Side-chain replacements in a nanobody modelled against an AlpA family protein

The starting design is a nanobody of 126 residues that sits against a largely helical surface of its target, an AlpA family phage regulatory protein from Sutterellaceae. All structures and binding changes described here are computed, not measured in the laboratory. Residues are numbered sequentially along each chain, not by an antibody scheme.

Target sequence: MTKKLFYRASEAQEHTALARSTFYAYIAKGLLPPPIKVGDRASAWLVSEIVAVNKARILGKTNEEIKALVSTLVEARSHMEGDADE

Starting nanobody sequence: QVQLVESGGGLVQPGGSLRLSCAASGFSFYGGYILSMGWFRQAPGQGLEAVAAIDVFRGTTYYADSVKGRFTISRDNSKNTLYLQMNSLRAEDTAVYYCAADVIFSGLNPGEYDYWGQGTLVTVSS

Computed backbone of the complex, before any changes:
Amino acid sequence: MTKKLFYRASEAQEHTALARSTFYAYIAKGLLPPPIKVGDRASAWLVSEIVAVNKARILGKTNEEIKALVSTLVEARSHMEGDADE
Amino acid sequence: QVQLVESGGGLVQPGGSLRLSCAASGFSFYGGYILSMGWFRQAPGQGLEAVAAIDVFRGTTYYADSVKGRFTISRDNSKNTLYLQMNSLRAEDTAVYYCAADVIFSGLNPGEYDYWGQGTLVTVSS
């Protein structure tokens, strides 16, 4: 079965258990990954990135560790295209 | 679906060398990118012991004290393959060696790793 790729904003908020204002504040602070554009007027969050950040929070990682994780997840977006070539 | 397959185990004399490989596949935007990889080992009747780990993008390496100076962890990003070069092998290095991977920076903490290979046996004996 194909794994879900994207969350819409409401789904991403739900799966992080954060209030709307906190959800967007965390994105601005680098504590959650920013959305990507999936259409002319639509933005989405990668499910895999939300899951990774949730795991880090469950394991008690510090805010500095979570910021480093988020930064690396965003950087990795451009790198994943190489796996498809193999 | 992420898969890890170890190879390179075998029988070697004390003082010898061996290189383990771990081929990783199934990574994508859908399954997440691996940010940690590591080697863990288990001797018969013993608990799981951390050996070495690497942060994929950052390149930071971590080693258990028992293997520092003898083992080197490395990774070939173009082949998505993790290596463990084992030099100056000793009888106490005899174990099944497991490759592990994770979607966060997990270091030498085996409980943080979600993906595991099936293991490859290393026997160090005269």

All three complementarity-determining regions (CDRs) touch the target. In CDR1, Phe29, Tyr30, Tyr33 and Leu35 cover a patch that includes the target's Leu5, Leu46, Leu73 and Met80. Phe57 of CDR2 lies along target residues Thr72, Ala76 and His79. CDR3 sets Val103, Ile104 and Phe105 against the helices bearing the target's Ala52 and Leu69, while its acidic Asp102, Glu112 and Asp114 meet target lysines. Each new design is made from, and compared with, the best one so far, called the reference.

The first design, Asp102Glu in CDR3, is predicted to bind far worse than the start. Asp102 forms a salt bridge with the target's Lys55, whereas the glutamate variant cannot be placed on the target with confidence. Since the charge is preserved, the likely difficulty is the extra methylene group, which may carry the carboxylate out of position.

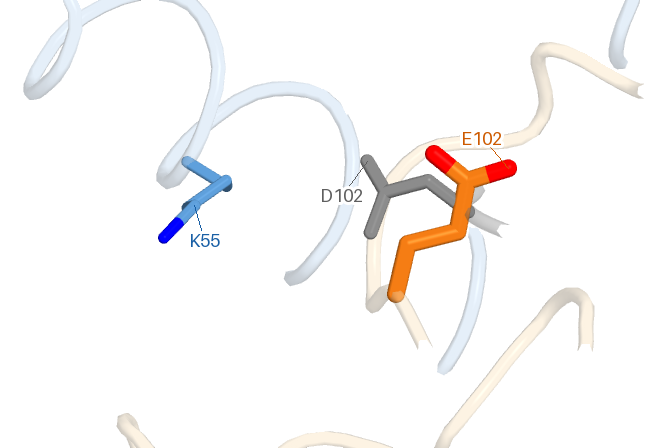
Asp102Glu beside target Lys55, with the old side chain in gray, the new one in orange and the target residue in blue. In every panel, a dashed line is a polar contact in that particular model; the text follows the consensus of the predictions, so the two can differ.

Phe105Gln is expected to reduce affinity greatly. The phenyl ring rests on Leu69 and Thr72 of the target, and with glutamine no reliable binding arrangement emerges. A polar amide is probably a poor partner for the leucine side chain and threonine methyl group there.

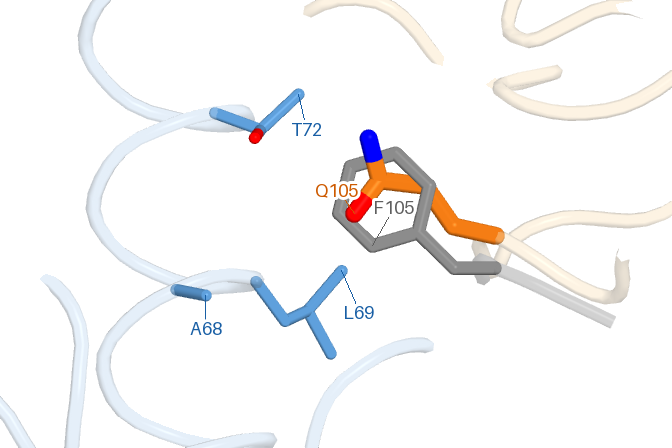
Phe105Gln, with target residues Ala68, Leu69 and Thr72.

With Glu112Phe, predicted binding is sharply reduced. Glu112 engages the target through a backbone hydrogen bond to Lys55, packing against Leu59 and a salt bridge with Lys61. The variant's position is uncertain, but phenylalanine cannot pair with the lysine's charge, which plausibly accounts for the loss.

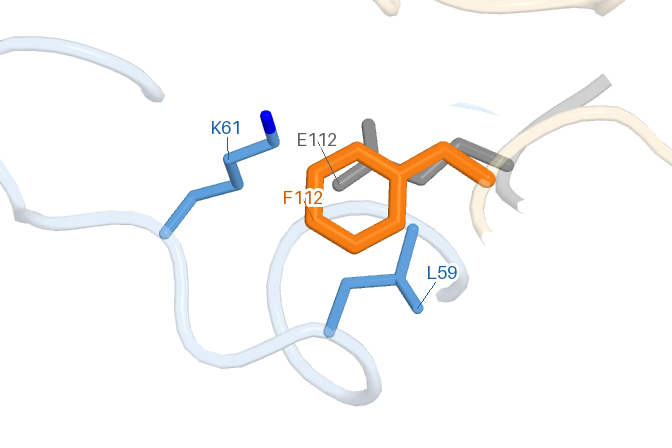
Glu112Phe, with Leu59 and Lys61 of the target.

Val103Leu is predicted to impair binding. Valine sits against the target's Ala52, whereas leucine only grazes Val51, Ala52 and Leu69. In CDR1, Phe29 also loses its packing on target Leu46 and Met80 and its backbone hydrogen bond to Ser48. Moving the side-chain branch farther from the backbone may therefore disturb the seating of the nanobody beyond CDR3.

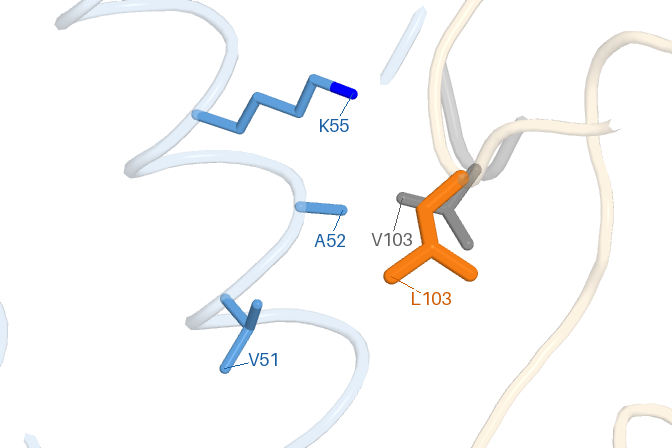
Val103Leu near target residues Val51, Ala52 and Lys55.

The double replacement Ile104Gly+Glu112Trp is predicted to be strongly deleterious. Glycine removes a side chain that lies against the target's Ala52, Lys55, Ala56 and Leu69, and tryptophan removes the charge that pairs with its Lys61. No dependable complex results, and the damage cannot be apportioned between the two.

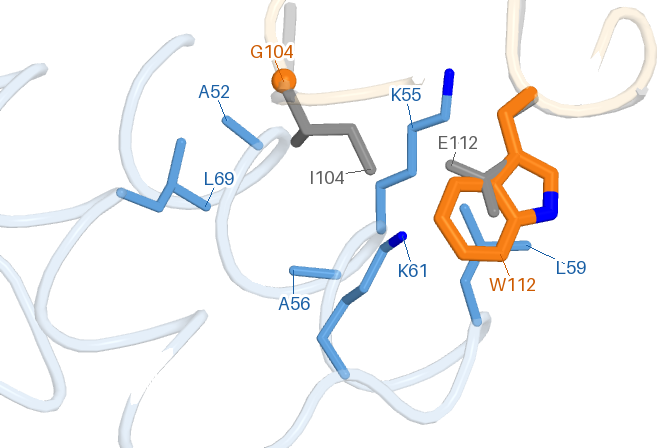
Ile104Gly+Glu112Trp laid onto the reference pose, with target Ala52, Lys55, Ala56, Leu59, Lys61 and Leu69.

Glu112Leu is predicted to bind much worse than the reference, which is still the starting design. Leucine could in principle keep glutamate's packing on target Leu59, though not its salt bridge to Lys61, and the nanobody has no well-defined placement. Because leucine is close to glutamate in size, lost charge seems a better explanation than excess bulk.

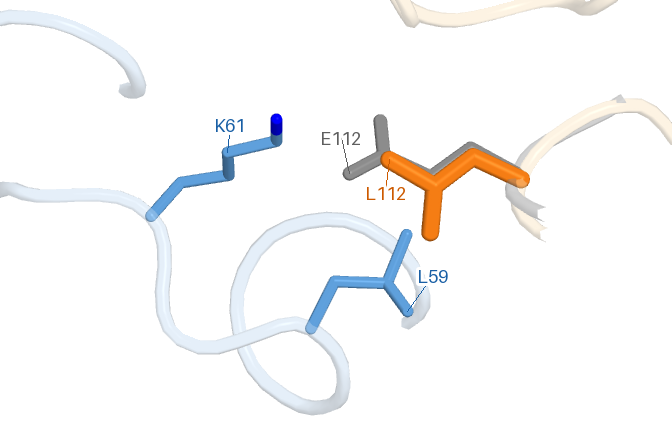
Glu112Leu superimposed on the reference pose, beside target Leu59 and Lys61.

Predicted binding is greatly reduced by Phe105Asn. A short amide takes the place of the ring that covers target Leu69 and Thr72, and the resulting complex is too uncertain for its contacts to be read. As with glutamine, the result suggests that this patch disfavors polar side chains.

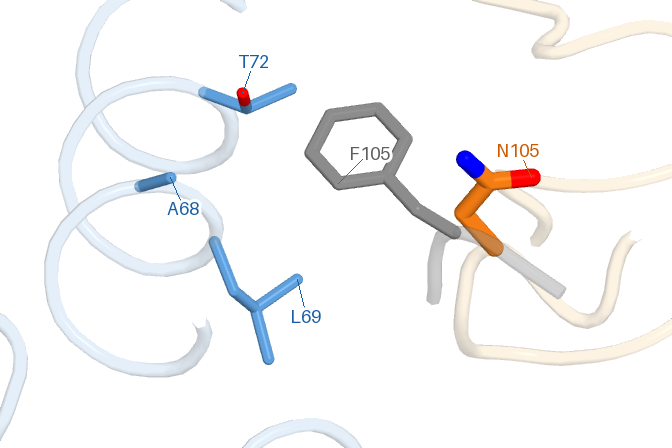
Phe105Asn, with the target's Ala68, Leu69 and Thr72.

Phe105Leu is predicted to improve binding and becomes the reference. Where phenylalanine touches target Leu69 and Thr72, leucine touches Ala68 and Thr72. The nanobody's Ile104 gives up its contact with target Ala56, but Arg58 of CDR2 gains a hydrogen bond to target Ser71 and a salt bridge with Glu75. Leucine may retain enough nonpolar reach to cover the helix while letting CDR2 settle against it.

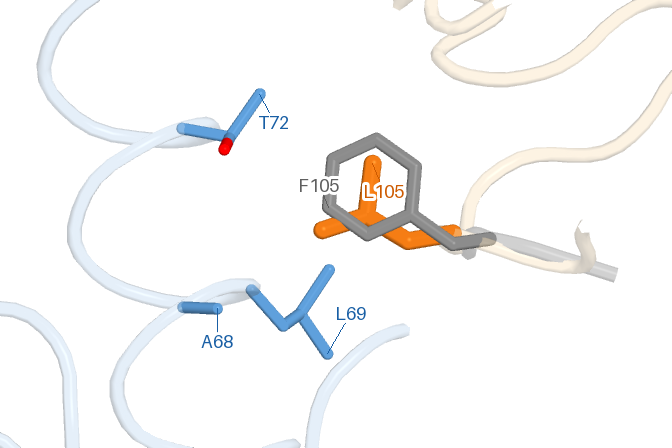
Phe105Leu beside target residues Ala68, Leu69 and Thr72.

On this background, Phe27Trp+Arg58Gln is expected to reduce affinity severely. Phe27 in CDR1 has no consistent contact with the target, while Arg58 bonds to its Ser71 and Glu75. The variant cannot be positioned reliably. Loss of the arginine's salt bridge is a plausible cause, although the larger ring at position 27 may also contribute.

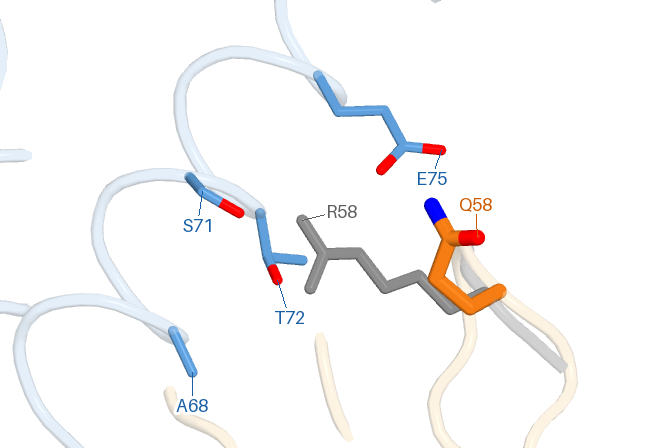
Arg58Gln laid onto the reference pose, with target Ala68, Ser71, Thr72 and Glu75.

Gly31Pro, in CDR1, is predicted to be deleterious. Glycine brushes the target's Lys3 and Ser48, and proline makes similarly light contact with Leu5 and Ser48. The neighbouring nanobody residue Tyr30, however, no longer rests on target Leu5. Proline restricts the backbone far more than glycine does and may hold the loop in a less suitable shape.

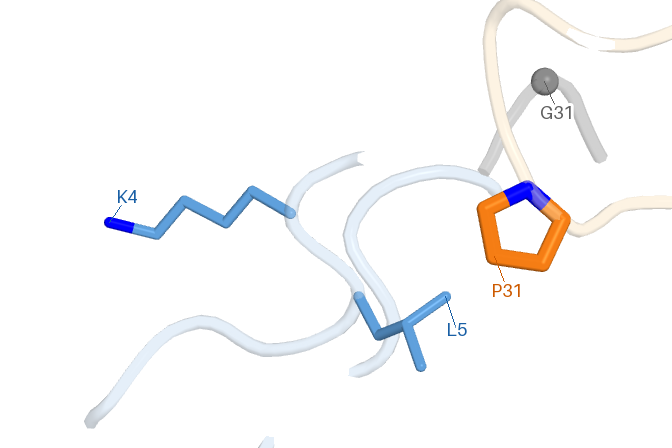
Gly31Pro near target Lys4 and Leu5, with the earlier nanobody laid onto the new pose.

Phe57Leu+Val103Ile is expected to enhance affinity, and both replacements pass into the reference. Beforehand, Phe57 lies on target Ala76 and His79, while Leu57 reaches Thr72 and Glu75 as well. Val103, by this stage only skimming target Ala52 and Leu69, gives way to an isoleucine seated against Ala52. Isoleucine adds a carbon while keeping valine's branch next to the backbone, which may distinguish it from the leucine tried earlier. Both sites appear to fit more closely, but neither can be credited alone.

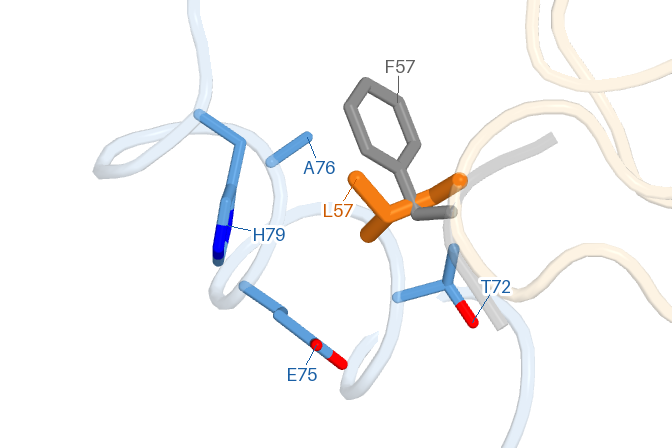
Phe57Leu, with target residues Thr72, Glu75, Ala76 and His79.

Arg58Ser is predicted to impair binding severely. Serine is uncharged and much shorter than the arginine that reaches target Ser71 and Glu75, and no trustworthy complex is obtained. As position 58 alone changes here, this design supports the inference that the arginine's polar contacts help to anchor CDR2.

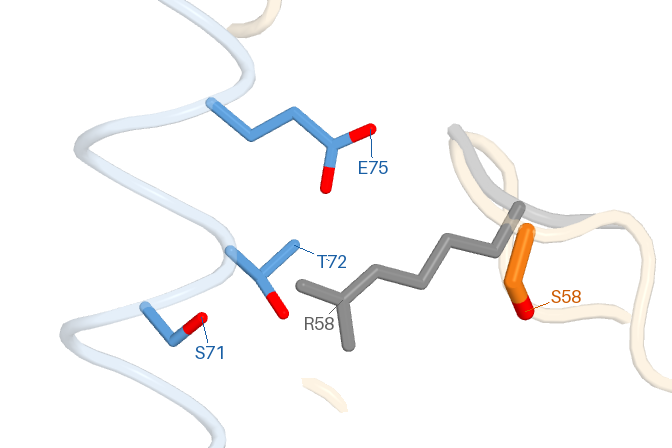
Arg58Ser superimposed on the reference pose, with target Ser71, Thr72 and Glu75.

The Leu105Val design is predicted to bind far worse. In the current reference, leucine spans the target's Ala68, Leu69 and Thr72, whereas valine keeps no persistent contact. A new contact between nanobody Ile103 and target Val51 does not compensate. Nonpolar character alone thus seems insufficient at position 105, where valine is probably too short to reach the helix.

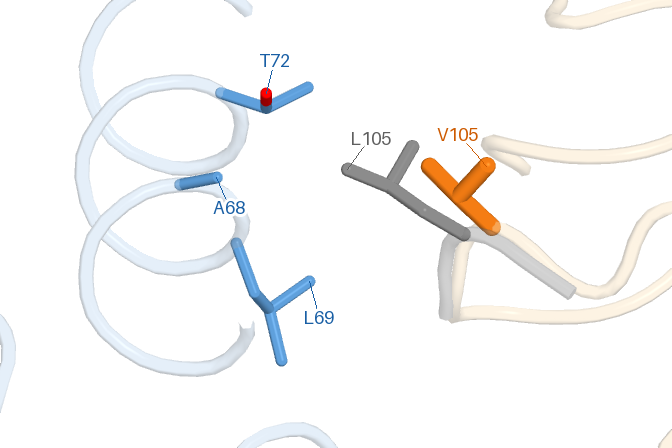
Leu105Val, with Ala68, Leu69 and Thr72 of the target.

With Asp102Thr, predicted binding is improved, and this design becomes the reference. The salt bridge to target Lys55 is exchanged for a hydrogen bond to the same residue, which does not by itself explain the gain. A compact, neutral side chain may be cheaper to strip of water while the nanobody's Asp114 still balances the lysine's charge. Taken with Asp102Glu, the result suggests that length matters more than charge here.

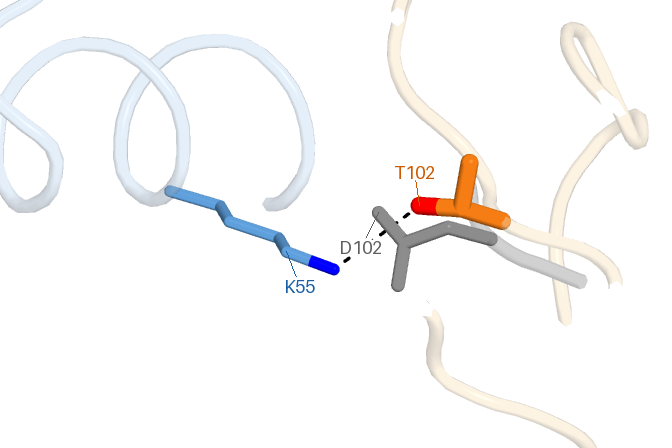
Asp102Thr beside the target's Lys55.

Asp55Asn, in the nanobody's CDR2, is predicted to be roughly neutral and is not carried forward. Neither aspartate nor asparagine makes lasting contact with the target, so removing the charge presumably leaves the interface much as it is.

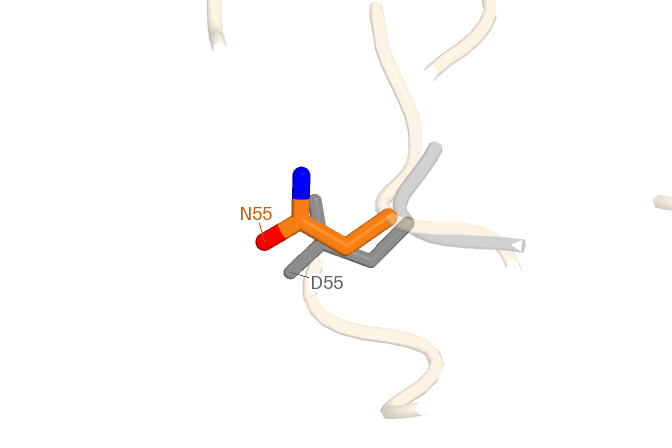
Asp55Asn, with no target residue close enough to be drawn.

Glu112Arg is expected to reduce affinity greatly. It puts a positive charge where glutamate pairs with target Lys61, lies against Leu59 and makes a backbone hydrogen bond to Lys55, and the variant finds no convincing orientation. Repulsion from the lysines may add to the loss of the salt bridge, although uncharged replacements here are also strongly disfavored.

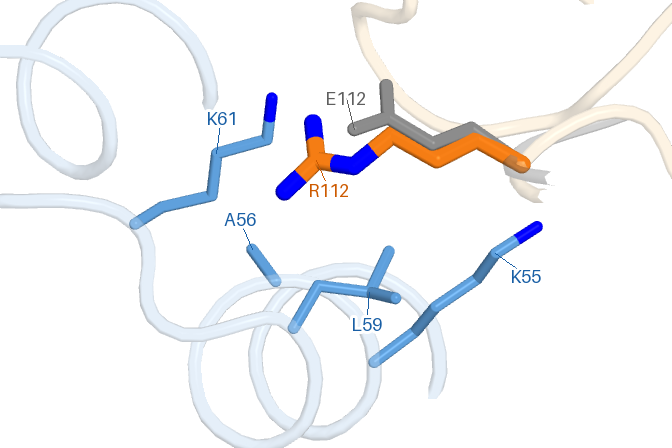
Glu112Arg laid onto the reference pose, with target Lys55, Ala56, Leu59 and Lys61.

The best design overall is Phe57Leu+Asp102Thr+Val103Ile+Phe105Leu. It is predicted to bind far better than the start, and its interface is modelled with confidence.

Final nanobody sequence: QVQLVESGGGLVQPGGSLRLSCAASGFSFYGGYILSMGWFRQAPGQGLEAVAAIDVLRGTTYYADSVKGRFTISRDNSKNTLYLQMNSLRAEDTAVYYCAATIILSGLNPGEYDYWGQGTLVTVSS

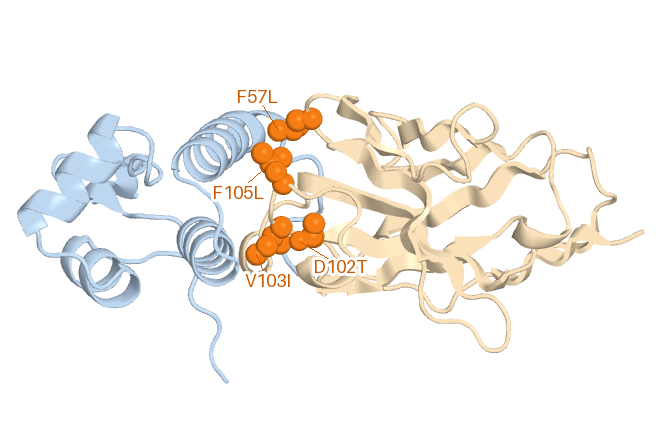
The final complex, with the target in pale blue, the nanobody in pale orange and the side chains that differ from the start as orange spheres.

Against this target, the predictions favor closely fitted aliphatic side chains flanked by charged anchors. Leucine is the preferred residue of those tried at nanobody position 105, facing target Ala68, Leu69 and Thr72. Leu57 and Ile103 are favored as a pair, with Ile104 continuing the nonpolar surface. Phe29, Tyr30, Tyr33 and Leu35 supply further packing from CDR1, though their own requirements are untested. At the flanks, the favored nanobody offers Arg58 to the target's Glu75, Glu112 to its Lys61, and Asp114 with a short hydrogen-bonding Thr102 to its Lys55. The predictions argue against polar amides or valine at nanobody position 105, leucine at 103, glutamate at 102, proline at 31, and giving up the charge of either Arg58 or Glu112.